# Single changes in a nanobody against an Ignisphaera ArsR family regulator

The binder covered a helical face of the target, an ArsR family transcriptional regulator from Ignisphaera, together with part of a nearby strand. This surface mixed exposed nonpolar side chains with charged ones.

Target sequence: MFVKRRIQQKILEYLKERGEATDKELLEIIGKEFSISYTDLLKILMYLEIEGYIEVKLLKDSFNIVQKTASKRRIL

Starting nanobody (VHH) sequence: QLQLVESGGGLVQAGGSMRLSCAASRNIVGLYMGWHRQAPGKQRELVAKIWEDRTNYADSVKGRFTISRDNTKNTVYLQMNSLKVEDTAVYYCAALDLSEIRYYWGQGTQVTVSS

A model of the two together, with the target as the first chain:
């Protein structure tokens, strides 16, 4: 639980600073600090989207992730 | 492959209710699914989404619409209550299959709310 929460917080902090990122950029950044599979990252992103913290847009070979300004924006 | 077929749309008076169904061709357990809509001249927008036991709704439909699913029937529902003319749109079912990293869309069902 708390490792997953730390990954979520790092994703949201990165998006706050950068505005957006691809799933592959997030995998690279998160992978520097945490051992995580791509599938597990996608599950975390889907959780963040369904809870209203991010919006995930499908690209051809990746996802573009943006922090959602119209919903709750908070540090997890 | 995954096929999604929406049904249940039609004409309804404002204040009325309607239930949309989205039948999937395969097991939907674990799929990230949702409803989107597109009104004439507007961009397609998310209406509701469901994954495992979690749901989220667009602000414009909170309290009026309910997304649910029946895994035994491989079907996702959108119960729409207190319908407004601005709810008029083509409603699309969507699913994300994480094992393929692929997003699937249905062909849509028209909902028309008359005053």
């Amino acid at each position: 639980m708390f490792v997953k929460r730390r990954i979520q917080q790092k994703i949201l902090e990165y998006l706050k600073e950068r505005g957006e990122a691809t799933d592959k950029e997030l995998l690279e950044i998160i992978g520097k600090e945490f051992s995580i599979s791509y599938t597990d990252l996608l599950k975390i992103l889907m959780y963040l989207e369904i809870e209203g913290y991010i919006e995930v847009k499908l690209l051809k070979d990746s996802f573009n992730i943006v922090q959602k300004t119209a919903s709750k924006r908070r540090i997890l | 492959q995954l096929q999604l077929v929406e049904s249940g749309g039609g004409l309804v008076q404002a204040g009325g209710s309607m239930r949309l169904s989205c039948a999937a061709s395969r097991n939907i357990v674990g799929l990230y699914m949702g409803w989107h809509r597109q009104a004439p001249g507007k961009q397609r927008e998310l209406v509701a989404k469901i994954w495992e036991d979690r749901t989220n709704y667009a602000d414009s439909v909170k309290g009026r619409f309910t997304i649910s699913r029946d895994n035994t029937k491989n079907t996702v529902y959108l119960q729409m209550n207190s319908l407004k003319v601005e709810d008029t749109a083509v409603y699309y079912c969507a699913a994300l299959d994480l094992s393929e990293i692929r997003y699937y869309w249905g062909q849509g069902t028209q909902v028309t709310v008359s005053s």

Residues were numbered sequentially along each chain, not by an antibody scheme. All structures and binding changes were computational predictions, not experimental observations. Each mutant carried one change to the working design, the best sequence up to that point, and was compared with it. Changes were carried forward only where stated.

## 1. Y32N

For the Y32N mutant, predicted binding deteriorated. In CDR1, Y32 had rested against target M46, E49 and I50 and hydrogen-bonded to E49. The mutant could not be placed reliably, but asparagine was presumably too short and polar to replace the ring.

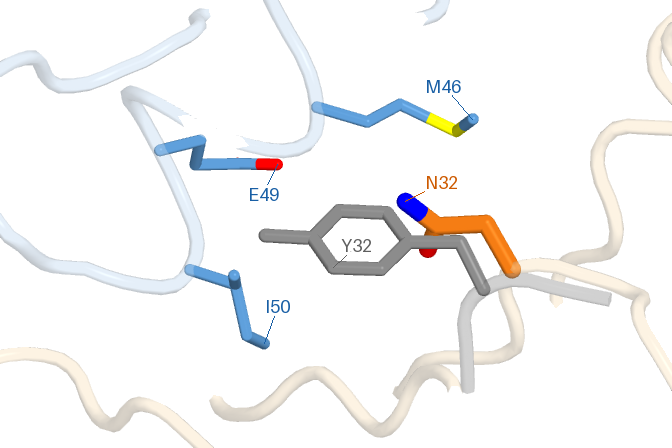
Y32N is shown with the old side chain in gray, the new one in orange, and target M46, E49 and I50 in blue. Each close-up shows one of several predicted models, with close polar atoms joined by dashes; some don't hold up in repeat predictions, and the text doesn't count them.

## 2. G30F

Introducing G30F was predicted to raise binding greatly. The CDR1 glycine had made no stable contact, whereas phenylalanine lay against target T39 and K43. The binder shifted, losing the packing of its K49 on target E49 and of its N56 on target I50. Nonpolar bulk at this position apparently outweighed those losses, and G30F entered the working design.

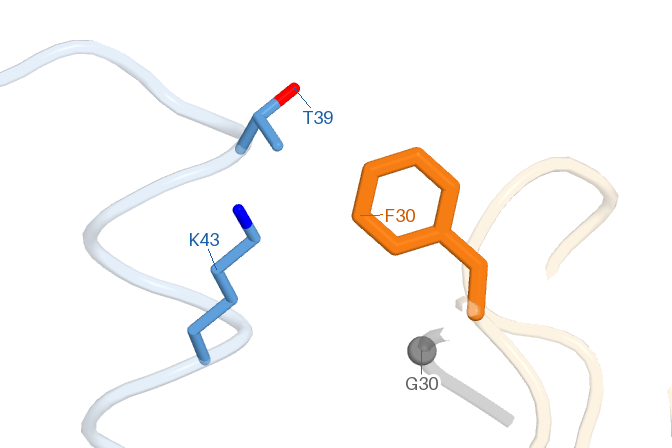
G30F is shown beside target T39 and K43, with the old binder superposed on the new pose.

## 3. Y103R

With Y103R, the binder's modelled hold on the target became tighter. The CDR3 tyrosine had packed against target L58, which arginine only grazed, so the contacts did not explain the gain. The change was carried forward alongside G30F.

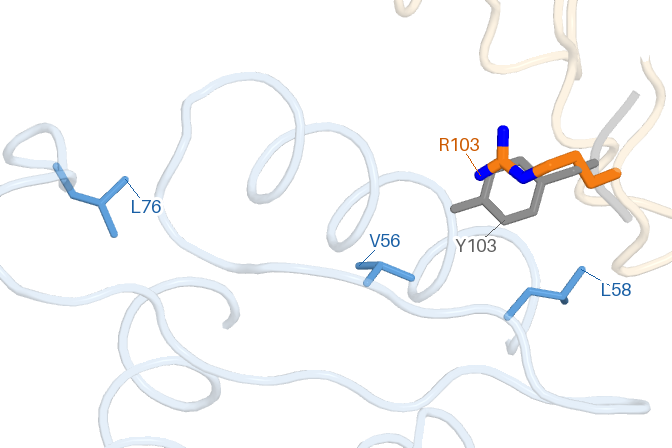
Y103R is shown with target V56, L58 and L76.

## 4. L96P

Carrying L96P, the binder was predicted to be far weaker than the working design. L96 in CDR3 had by now settled against target F63, and no dependable pose emerged with proline. Proline may have both removed that nonpolar contact and distorted the base of the loop.

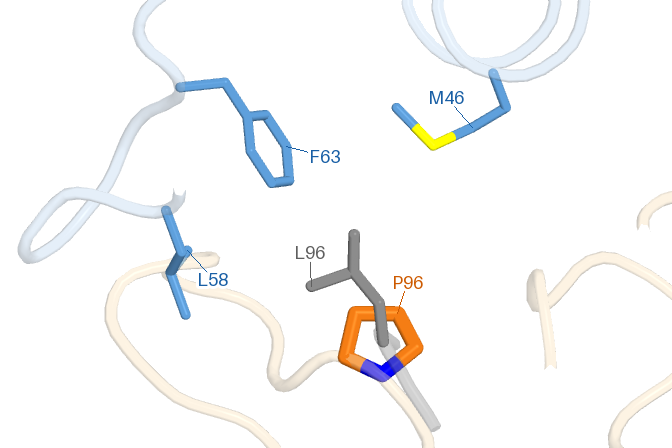
L96P is overlaid on the earlier pose, near target M46, L58 and F63.

## 5. K49Y

For the K49Y mutant, computed binding deteriorated sharply. K49 in CDR2 had formed a salt bridge with target E49 and leaned on target I50. The mutant's placement was uncertain, but a neutral ring could not supply the charge pairing, a likely source of the loss.

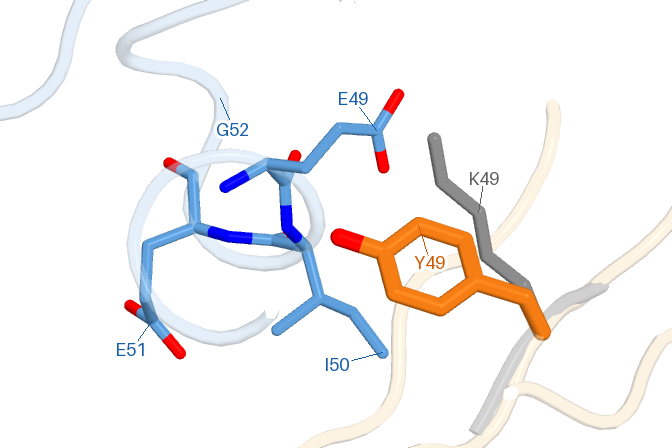
K49Y is overlaid on the earlier pose, near target E49, I50, E51 and G52.

## 6. Y32L

Introducing Y32L lowered predicted binding. Leucine still touched target M46 and I50, but lost tyrosine's packing on E49 and its hydrogen bonds to E49 and the I50 backbone. Binder K49 and L98 gained contacts, while F30, L96 and I101 shed some. Nonpolar bulk alone seemed insufficient here.

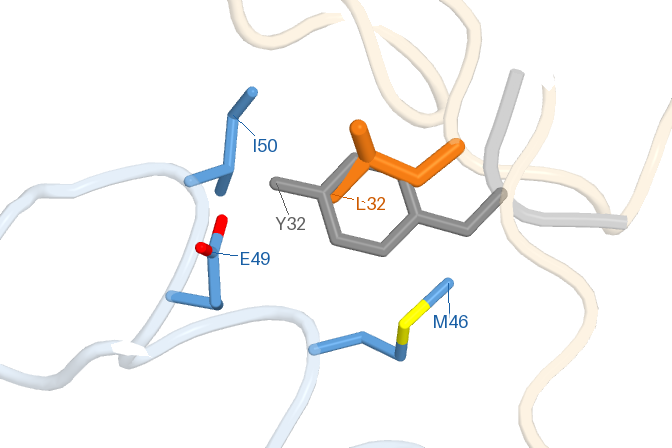
Y32L is shown against target M46, E49 and I50.

## 7. L96Y

With L96Y, the modelled hold became much looser. Leucine had sat against target F63, whereas the tyrosine mutant had no trustworthy pose. A larger, rigid side chain with a polar tip may have fitted this nonpolar spot poorly.

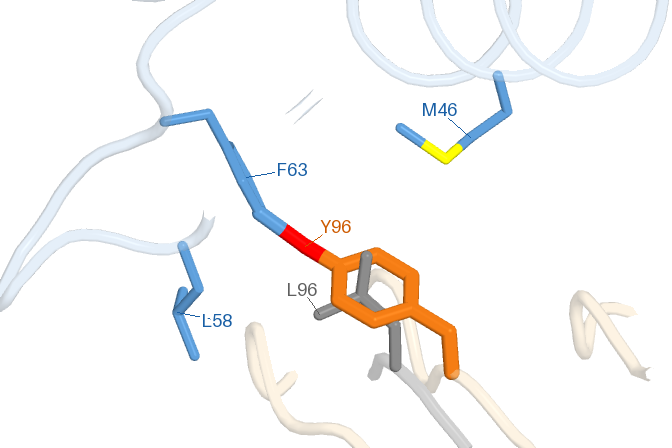
L96Y is shown with target M46, L58 and F63.

## 8. F30S

Carrying F30S, the binder was expected to be weaker than the working design. Phenylalanine had lain along target K43, but serine found no lasting partner, and binder I101 lost contact with target S62. Like glycine, serine probably offered too little nonpolar bulk.

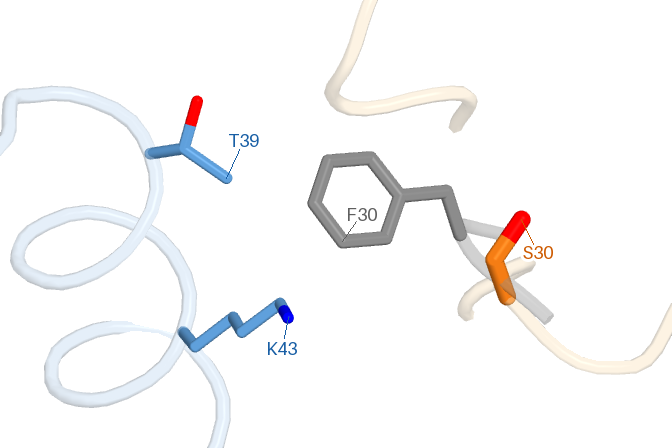
F30S is shown beside target T39 and K43.

## 9. N56F

For the N56F mutant, predicted binding fell steeply. N56 in CDR2 had hydrogen-bonded to the backbone of target I50, which a phenylalanine side chain could not do. With no reliable pose, both the missing bond and crowding by the ring remained possible causes.

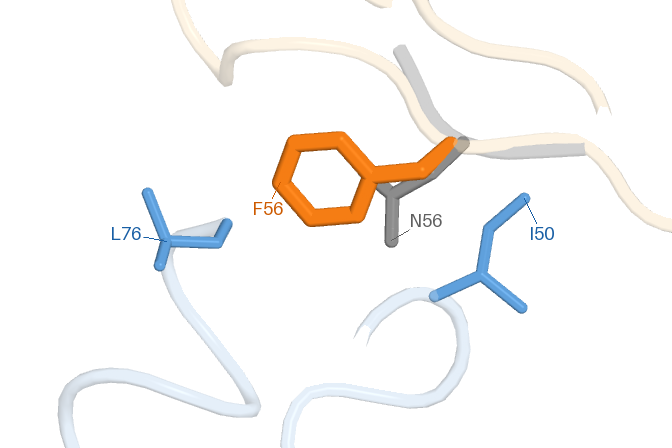
N56F is shown near target I50 and L76.

## 10. F30L

Introducing F30L raised predicted binding. Leucine only brushed target K43, where phenylalanine had packed, so direct contact did not account for the gain. A sizeable nonpolar side chain may have helped shape CDR1, with leucine more easily accommodated than a ring. The working design now carried L30 and R103.

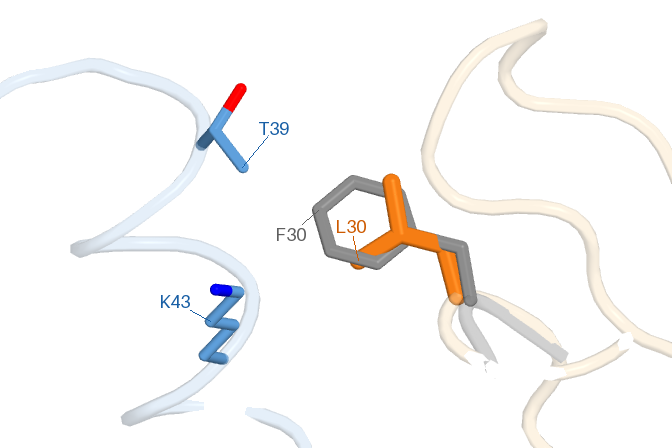
F30L is shown beside target T39 and K43.

## 11. L98F

With L98F, the computed hold became looser. In CDR3, leucine had nestled against target L42 and M46. Phenylalanine kept both and reached target F63, while binder I101 gained target L58. The added contacts did not explain the loss, although the flat ring may have matched the surface less well.

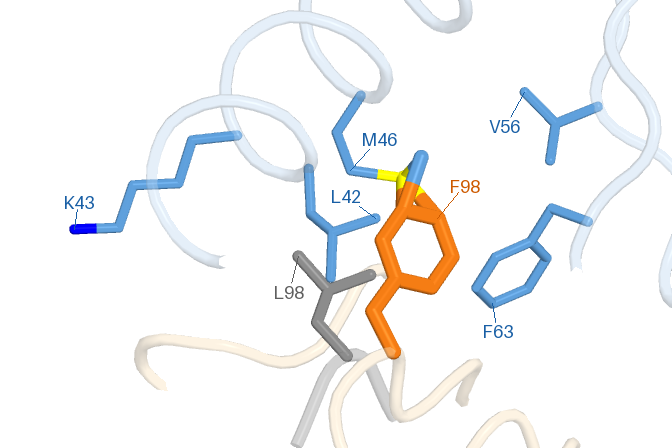
L98F is shown among target L42, K43, M46, V56 and F63.

## 12. Y32G

Carrying Y32G, the binder was predicted to be weaker than the working design. Glycine kept only marginal contact with target M46, giving up tyrosine's packing and its hydrogen bond to target E49. The binder moved: its K49 and N56 made new hydrogen bonds to the target backbone and its I101 reached target L58, but its R54 and L96 left target I50 and F63, respectively. This rearrangement apparently could not compensate for the missing tyrosine.

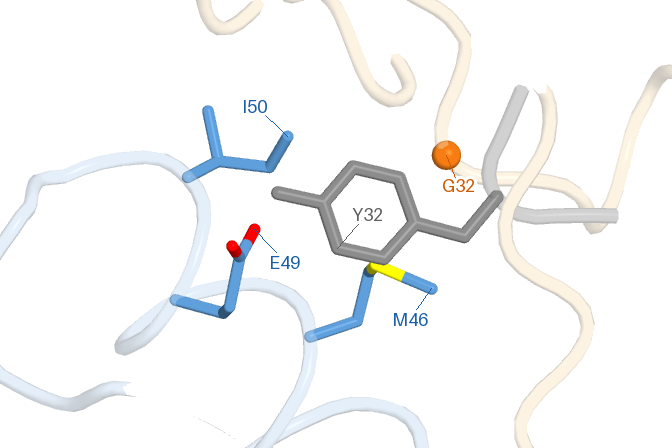
Y32G is shown against target M46, E49 and I50.

## 13. I101P

For the I101P mutant, modelled binding deteriorated. I101 in CDR3 had spanned D61 and S62 in a target loop and F63 in the adjoining strand. Proline retained only F63, probably because its compact ring reached less far and constrained the backbone.

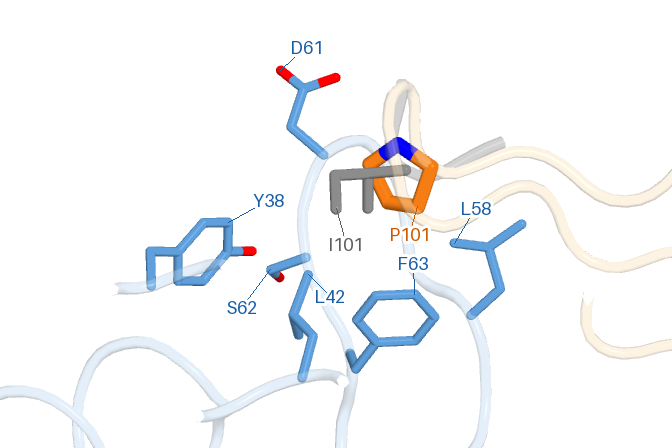
I101P is shown with target Y38, L42, L58, D61, S62 and F63.

## 14. K49G

Introducing K49G was predicted to lower binding greatly. Glycine removed the side chain that had paired with target E49 and touched target I50, and the pose became uncertain. Because both a large and a minimal neutral residue fared badly, lysine's charge and reach seemed to matter more than bulk.

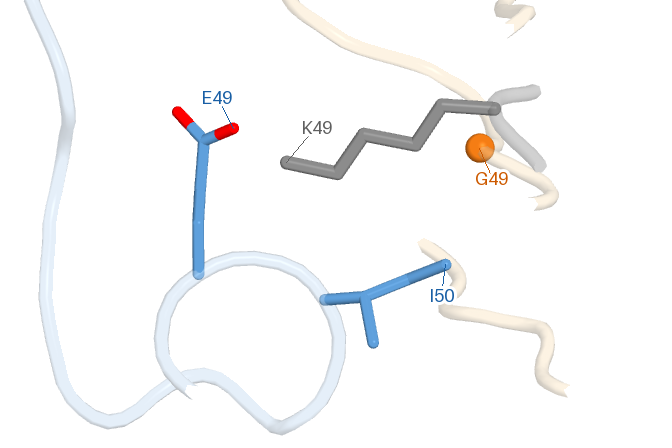
K49G is shown near target E49 and I50.

## 15. L96F

With L96F, the predicted hold became looser. Phenylalanine preserved leucine's contact with target F63 and added target L58, but binder I101 came away from target D61 and S62. The ring may have displaced the rest of CDR3. Its cost was milder than that of tyrosine in an earlier working design, suggesting a further penalty for the hydroxyl.

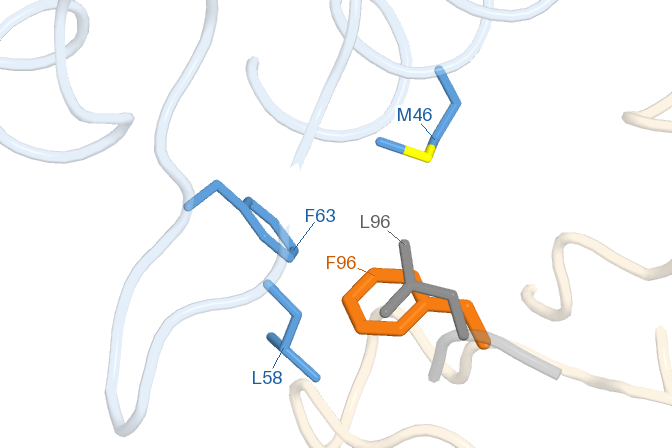
L96F is shown with target M46, L58 and F63.

## 16. I50K

Carrying I50K, the binder was expected to bind about as well as the working design. Whether isoleucine or lysine, this CDR2 residue merely skimmed the target's own I50, which probably explained the tolerance. Binder W51 gained a hydrogen bond to the backbone of target K43 without evident benefit, and the change was not kept.

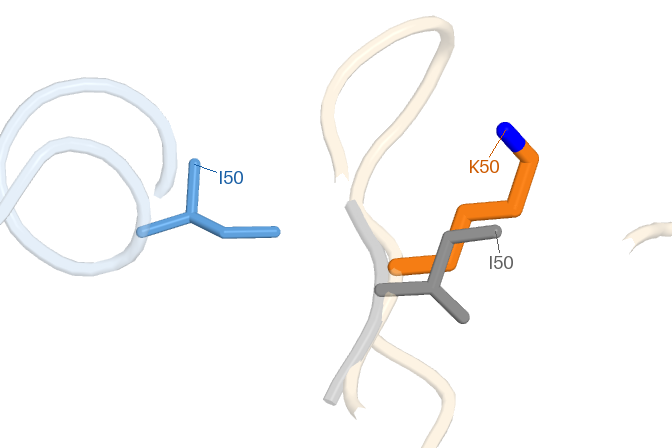
The binder change I50K is shown beside target I50.

## 17. L98Y

For the L98Y mutant, predicted binding deteriorated severely. Tyrosine retained leucine's contacts with target L42 and M46 and added K43 and F63. As with phenylalanine, wider contact did not help. The ring may have fitted poorly, with an extra cost for placing a hydroxyl among largely nonpolar neighbours.

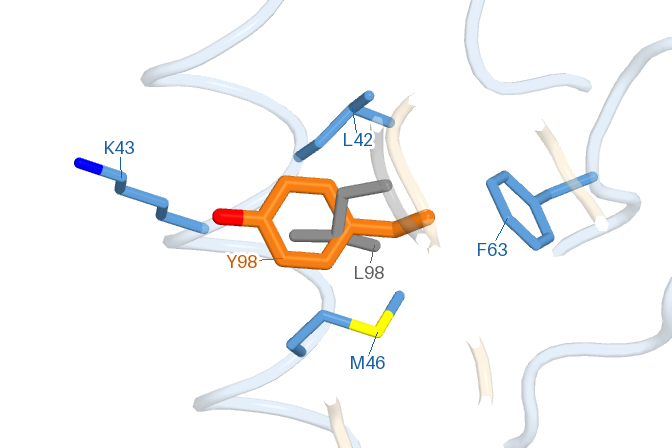
L98Y is shown among target L42, K43, M46 and F63.

## The final design and the target's preferences

The best design was mutant 10, which differed from the start by G30L and Y103R and was predicted to bind far better, with a confidently modelled interface.

Final sequence: QLQLVESGGGLVQAGGSMRLSCAASRNIVLLYMGWHRQAPGKQRELVAKIWEDRTNYADSVKGRFTISRDNTKNTVYLQMNSLKVEDTAVYYCAALDLSEIRRYWGQGTQVTVSS

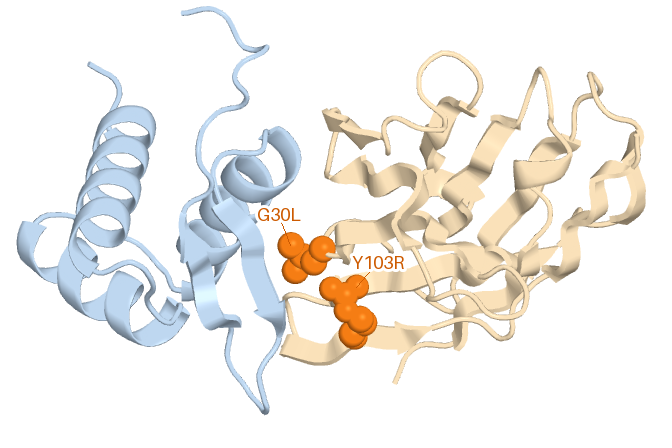
The whole final complex is shown with the target in pale blue, the binder in pale orange, and side chains differing from the start as orange spheres.

The predictions favored specific polar partners around target E49 and I50: binder Y32 for ring packing and a hydrogen bond, K49 for a salt bridge, and N56 for a hydrogen bond to the target backbone. Binder W51 covered target K43, M46, Y47 and I50, and binder R54 paired with target E51, although neither position was varied.

In CDR3, the predictions favored branched aliphatic side chains, with L96 on target F63, L98 on target L42 and M46, and I101 across target D61 to F63. Leucine at binder position 30 and arginine at 103 were also preferred, despite little direct contact. The changes to avoid in the binder were aromatic rings at 96 or 98, proline at 96 or 101, very small residues at 30, and loss of the polar interactions at 32, 49 or 56.